A binder for this site on acetolactate synthase from Roseivivax has to satisfy several kinds of chemistry at once. The surface mixes aromatic and aliphatic side chains with acidic and basic ones, spread over helix, strand and loop. Covering the greasy parts means also accommodating the charges and backbone groups beside them.

The target sequence is: MARLAAGLALLLPGAAAALEEPIPLPSGLVADFQELRIETREGQGALARFRFVAQNLGETAPDLDVLSADMDFLCDQVALPSIPVEYPDPGQIVISIGAAPTEFGVSRPDILQVFESYRIEEDRCMWEAF

The starting design, an 86-residue minibinder, is: EDFIKIVKDVFKLDDELEIIKPDDSGKSVLIENDKYYFLVIADDSDESDFEESKELFTDILKELGADRAMAVNKGGYRIYAFRKKQ

In silico complex, binder last:
């Protein structure tokens, strides 16, 4: 009999690898994952905030339509698969990219940051008003 | 003034920008080019504040005829870039 369970299967390599590796974006920028913050909210579902860093943001930033496509890519291809099982249906996803790492909640006027907000509709990120 | 400068610097624009509506308080302006409206606010907010404005932004999107917006923090300004409908 072949060993059907010969694989102690190397579990969940995709999602963890996506967050631990540099992420090439459609624009040619490369993003690094900084942190995920889950913010609980009364009556609205949790907010899942995925914070990224792209070193060349602001120096070689593409036009706004291209940057928005990068943000959409991060939400659809990186954030959605990476939502923790403990918070499976956040009411909102926020994607941010900073030109350098920043401490959440601390104002850093010297560091460019961009943000877009999304809701999940039929397993896709749909842009939604802030 | 500083509002146009910050928009040009942040978005690397050399096209002409037009102030459409200066705020009476001097703390915010509405600026445009051919593709976007830029609402520029002199505000030292951090990234934690922007979702509190969801209802207001829905009204602004409808009033401006815009289909999405990106929020930007830089230089002591919060900038909302509203994309004009095509």
């Amino acid at each position: 009999m072949a060993r059907l369970a010969a694989g102690l299967a190397l579990l969940l390599p995709g999602a963890a690898a996506a967050l631990e590796e540099p992420i090439p974006l459609p624009s040619g920028l490369v993003a690094d994952f900084q942190e995920l913050r889950i913010e609980t909210r009364e009556g609205q579902g949790a907010l899942a905030r995925f914070r990224f860093v792209a070193q060349n943001l602001g120096e070689t930033a593409p036009d706004l339509d291209v940057l928005s496509a990068d943000m959409d890519f991060l939400c659809d291809q990186v954030a959605l698969p990476s939502i923790p099982v403990e918070y499976p249906d956040p009411g909102q996803i926020v994607i941010s990219i900073g030109a350098a790492p920043t401490e959440f909640g601390v104002s850093r006027p010297d560091i460019l940051q961009v943000f877009e907000s999304y809701r999940i509709e039929e397993d896709r990120c749909m842009w939604e008003a802030f | 003034e500083d509002f146009i400068k910050i928009v040009k610097d942040v978005f690397k624009l050399d096209d002409e920008l037009e102030i459409i509506k200066p705020d009476d308080s001097g703390k915010s302006v509405l600026i445009e080019n051919d593709k976007y409206y830029f609402l520029v606010i002199a505000d030292d907010s951090d990234e934690s504040d922007f979702e509190e404005s969801k209802e207001l932004f829905t009204d602004i999107l409808k009033e401006l005829g815009a289909d999405r917006a990106m929020a930007v923090n830089k230089g002591g300004y919060r900038i909302y870039a509203f994309r004009k409908k095509q």

All structures and binding effects here come from computation, and it would take experiments to confirm them.

In the starting model, the binder's fourth strand pairs with the target's backbone at Gln113 and Phe115. Its second helix lies across the target's Phe104, Phe115 and Phe130, while its first helix and third strand meet the target's Leu64. Each mutant carries one change to the binder and is compared with the parent sequence, meaning the best design so far.

F50W, in the binder's second helix, is predicted to be neutral. Phe50 rests against the target's Phe115 and Phe130, and tryptophan meets the same rings. The larger side chain apparently fits but finds no new partner.

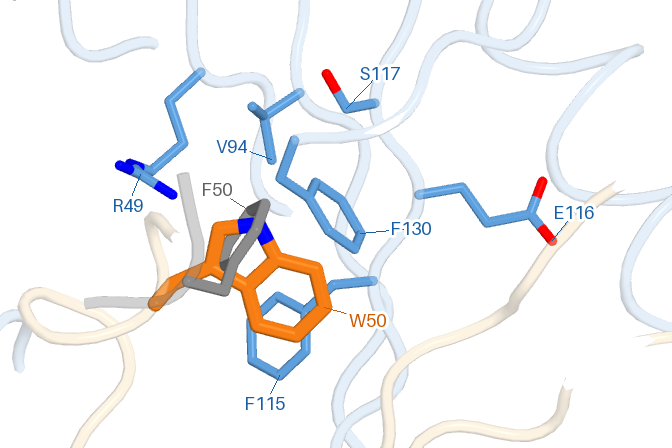
F50W near the target's Phe115 and Phe130, with the old side chain in gray, the new one in orange and target residues in blue. These views use one predicted model apiece and draw its polar contacts as dashes; some don't hold up in repeat predictions, and the text doesn't count them.

With S53V, in the same helix, predicted affinity holds steady. Ser53 only grazes the target's Phe130, and valine makes no lasting contact, so its nonpolar surface goes unused. Elsewhere, the binder's Lys12 and Lys74 gain contacts, while its Tyr36 loses hydrogen bonds to the target's Asp65.

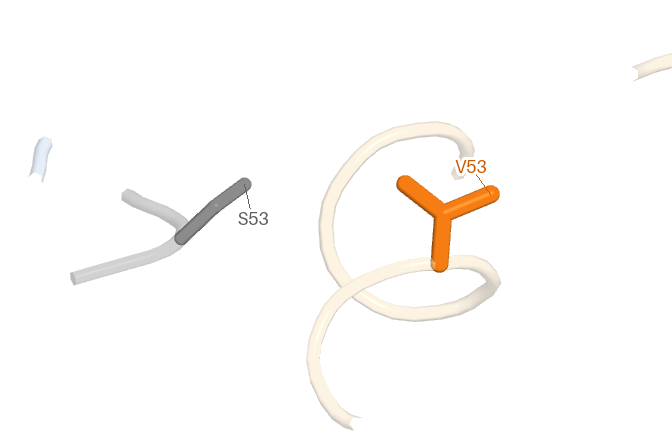
S53V, with the old binder laid onto the new pose and no target residue close enough to draw.

The charge reversal E47K leaves predicted binding about where it was. Glu47, also in the second helix, forms a salt bridge with the target's Arg51, hydrogen-bonds to Gln113 and lies against Phe104 and Phe115. Lysine gives these up and merely brushes Arg49, Phe104 and Gly105. Such a loss would ordinarily be costly, and the contacts do not explain why it is tolerated.

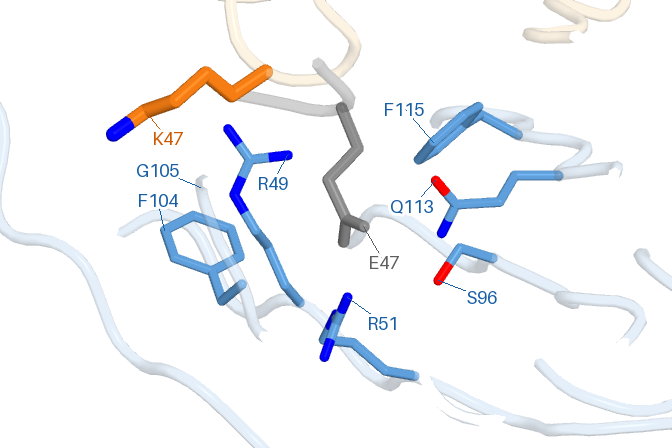
E47K among the target's Arg49, Arg51, Phe104, Gln113 and Phe115.

R68I, in the fourth strand, is a poorer predicted binder. Arg68 forms salt bridges with the target's Asp72 and Glu116 while leaning on Trp127. Isoleucine keeps the tryptophan contact but has no charge to offer the acids. A few contacts shift elsewhere, but the likeliest cause is the lost charge pairing: arginine can serve both an aromatic ring and the carboxylates beside it.

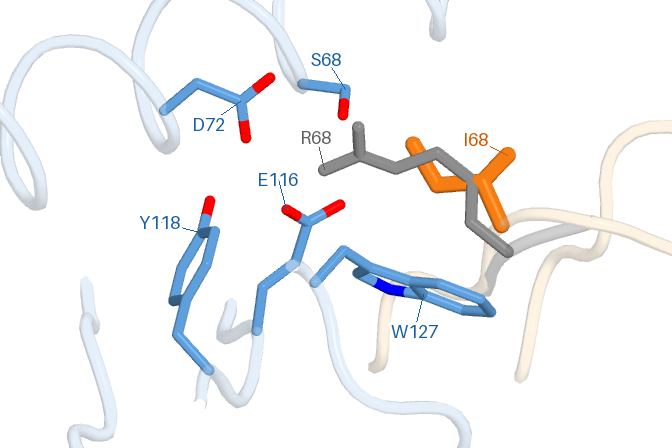
R68I beside the target's Asp72, Glu116 and Trp127.

Predicted affinity falls with M70F, further along that strand. Met70 nestles among the target's Leu64, Leu67, Ser68, Val114 and Glu116, and phenylalanine reaches all of these except Ser68. Both side chains are hydrophobic, so shape is the probable difference. A flexible methionine can follow an uneven surface that a rigid, flat ring may fit less well.

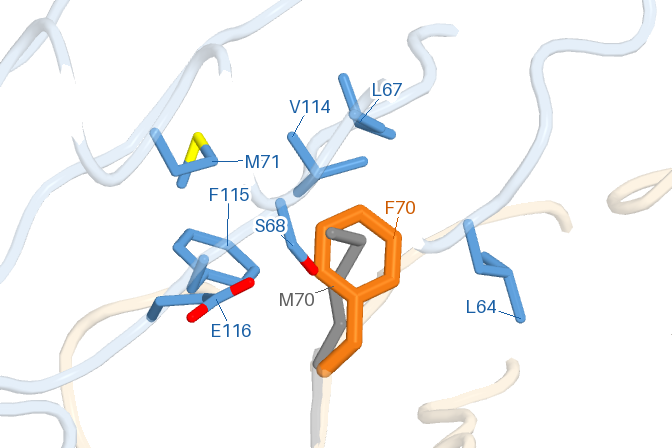
M70F among the target's Leu64, Leu67, Ser68, Val114 and Glu116.

A71Y, also in the fourth strand, makes no appreciable difference to predicted binding. Like alanine, tyrosine hydrogen-bonds through its backbone to the target's Phe115 and touches Phe115 and Phe130. Strand pairing uses main-chain atoms, which may be why such different side chains fare alike.

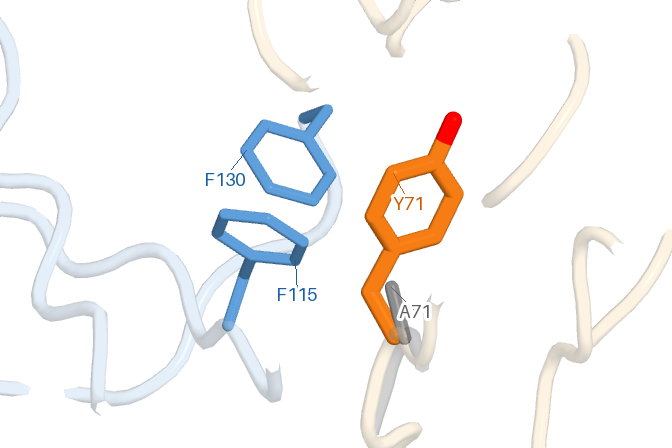
A71Y next to the target's Phe115 and Phe130.

Back in the second helix, K54N is predicted to be neutral. Lys54 has a salt bridge to the target's Glu128 and both a backbone hydrogen bond and side-chain contact with Phe130, but it also sits near the positive Arg41. Asparagine holds no persistent contact. Losing an attraction and a repulsion together may roughly cancel out.

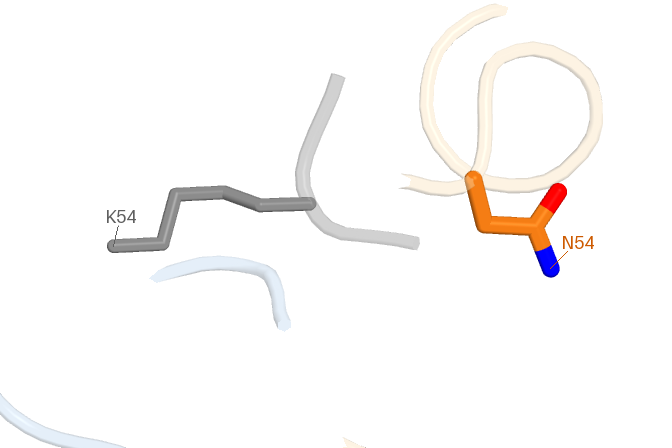
K54N, with the old binder superposed on the new pose and no target residue near enough to show.

F57P yields a comparable predicted binder. Phe57 lies against the target's Ala129 and Phe130, whereas proline, which tends to disrupt helices like this one, loses touch with both. The binder's Glu51 picks up interactions with the target's Arg49, Arg51 and Phe104, possibly compensating, although the binder's Tyr36 and Asp46 lose some of theirs.

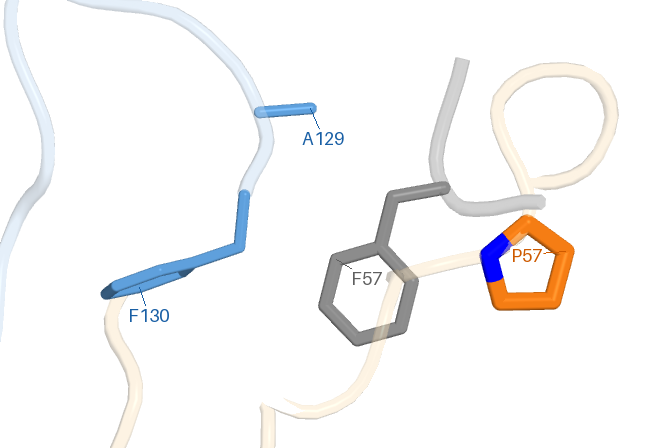
F57P near the target's Ala129 and Phe130.

Predicted affinity is essentially unchanged by F50E. Glutamate touches the target's Phe115 and Phe130 just as phenylalanine does, presumably through its methylene groups. With both tryptophan and glutamate tolerated, this helix position does not seem to require a ring, despite its aromatic neighbors.

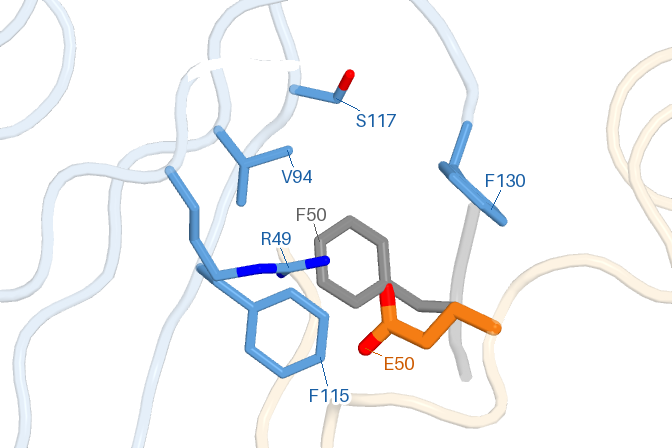
F50E against the target's Phe115 and Phe130.

K12R, in the loop after the first helix, has no clear effect on predicted binding. Lys12 hydrogen-bonds to the backbone of the target's Gly58. Arginine keeps that bond, adds one to the Glu59 backbone and lies along Glu59, Thr60 and Ala61. These extra contacts may be too exposed to water to be worth much.

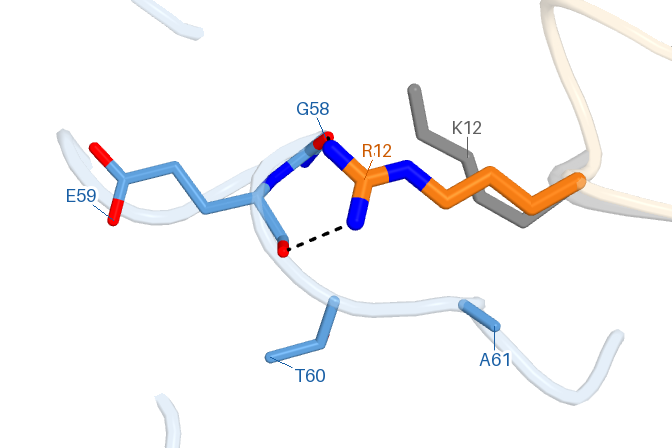
K12R along the target's Gly58, Glu59, Thr60 and Ala61.

In the third strand, F38W is neither a better nor a poorer predicted binder. Phe38 sits against the target's Leu64, but the bulkier tryptophan only skims it, and the binder's Tyr36 loses a hydrogen bond to the target's Asp65. A larger ring does not guarantee closer packing.

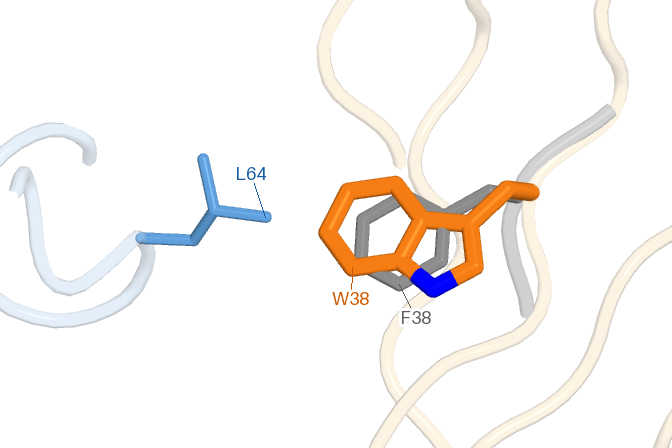
F38W beside the target's Leu64.

R78W, in the fifth strand, is predicted to be beneficial. Arg78 has no consistent partner on the target, whereas tryptophan settles against the target's Phe115. The binder's Phe50 and Asn73 lose contact with that ring, and its Lys74 trades a backbone hydrogen bond to the target's Asp110 for close contact with Asp110 and Ile111. The gain plausibly comes from replacing an unengaged charge with a broad aromatic surface that covers Phe115. This mutant becomes the parent sequence.

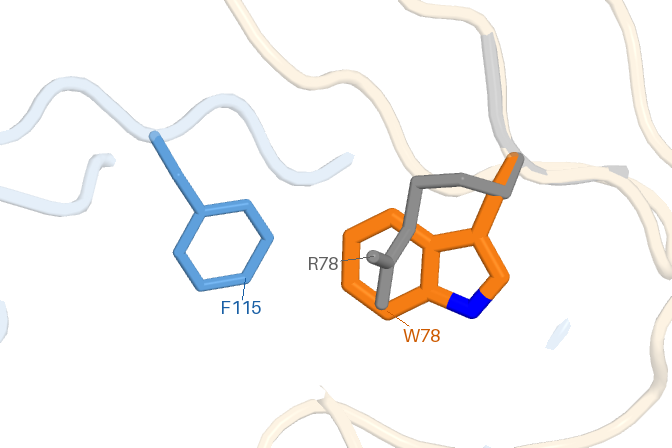
R78W next to the target's Phe115.

On this new background, predicted affinity stays level with D46G. Asp46, in the loop before the second helix, rests on the target's Gly105, Val106 and Ser107, which glycine hardly reaches. A salt bridge from the binder's Lys35 to the target's Asp63 also disappears. Neither interaction seems to contribute much.

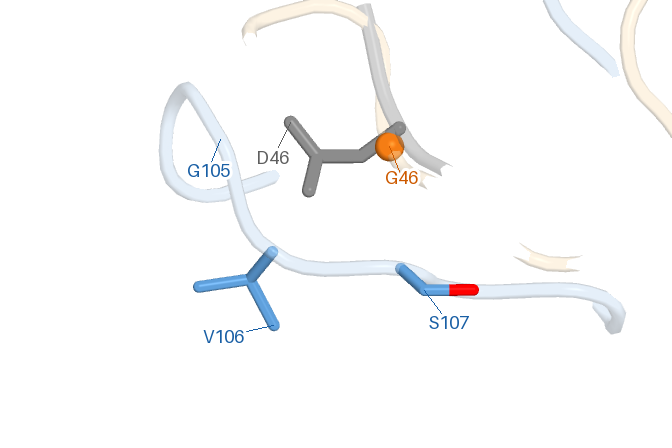
D46G by the target's Gly105, Val106 and Ser107.

E52V, in the second helix, is predicted to be neutral. Glutamate and valine each make only glancing contact with the target's Phe130, and the binder's Lys54 loses its backbone hydrogen bond to that residue. As at position 53, the valine is probably too peripheral to bury much surface.

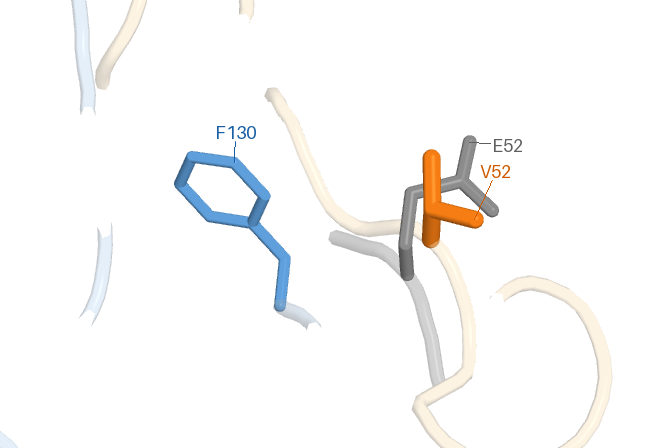
E52V near the target's Phe130.

Shortening a side chain with E47D gives an equivalent predicted binder. Aspartate retains the salt bridge to the target's Arg51 and the contacts with Phe104 and Phe115, but hydrogen-bonds to the Gly105 backbone in place of Gln113. Other contacts come and go, including a new salt bridge from the binder's Glu51 to the target's Arg41. Since lysine is also tolerated, the preserved charge is unlikely to be the whole explanation.

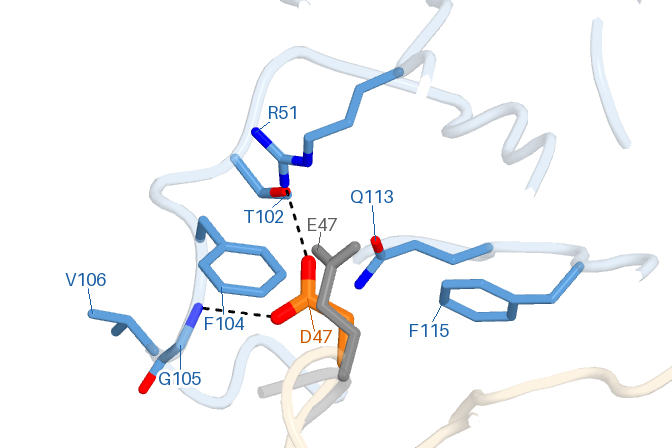
E47D among the target's Arg51, Phe104, Gly105, Gln113 and Phe115.

R83Q, in the fifth strand, neither raises nor lowers predicted affinity appreciably. The salt bridge from Arg83 to the target's Asp65 becomes a hydrogen bond from glutamine. The binder's Lys35 and Tyr36 also let go of Asp65, with Tyr36 bonding to the target's Leu64 backbone instead. Charge pairing appears to matter less at this acid than around the binder's Arg68.

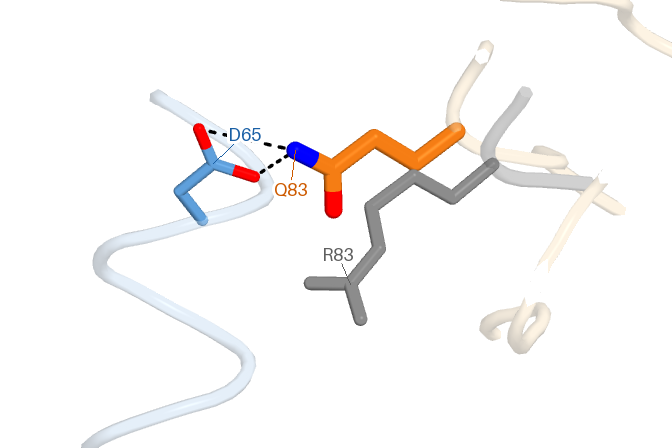
R83Q facing the target's Asp65.

Predicted affinity rises with F11L, in the first helix. Both phenylalanine and leucine contact the target's Leu64. Elsewhere, the binder's Phe50 regains the target's Phe115, while its Lys12 loses the hydrogen bond to Gly58 and its Asp46 loses contact with Ser107. The smaller, branched leucine may seat more comfortably, but the contacts alone do not settle the reason. The change is kept.

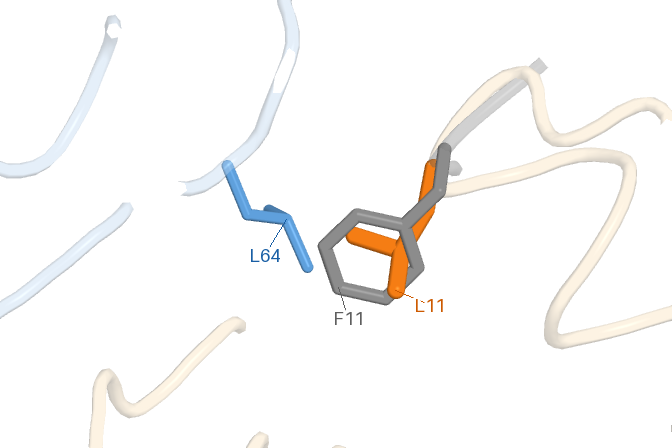
F11L against the target's Leu64.

The best design overall combines R78W and F11L. It is a far better predicted binder than the starting design, and its interface is modelled with confidence.

Its sequence is: EDFIKIVKDVLKLDDELEIIKPDDSGKSVLIENDKYYFLVIADDSDESDFEESKELFTDILKELGADRAMAVNKGGYWIYAFRKKQ

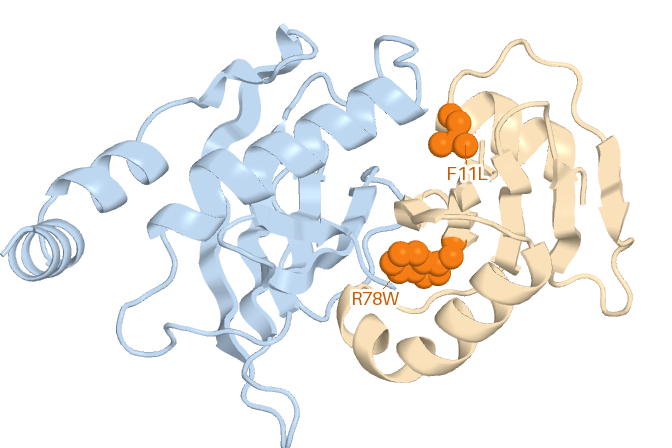
The final complex, with the target in pale blue, the binder in pale orange and the side chains that differ from the start as orange spheres.

For this target, the predictions favor a binder built around a strand that pairs with the target's backbone, here through the binder's Ala71 and Asn73. On that strand, position 68 is best served by a long, positive side chain that reaches the target's Asp72 and Glu116 while lying on Trp127. Position 70 suits a flexible hydrophobic residue such as methionine, fitted against the target's Leu67, Ser68 and Val114. Around this core, the models prefer tryptophan to arginine at binder position 78, covering the target's Phe115, and leucine to phenylalanine at position 11, against Leu64.

The substitutions to avoid, going by the predictions, are an uncharged hydrophobe like isoleucine at binder position 68 and a rigid ring like phenylalanine at position 70. The second helix and the peripheral loops tolerate varied single changes, but none of those tried improves predicted binding. Enlarging side chains that already touch their partners, as at binder positions 38, 50 and 71, brings no computed gain either.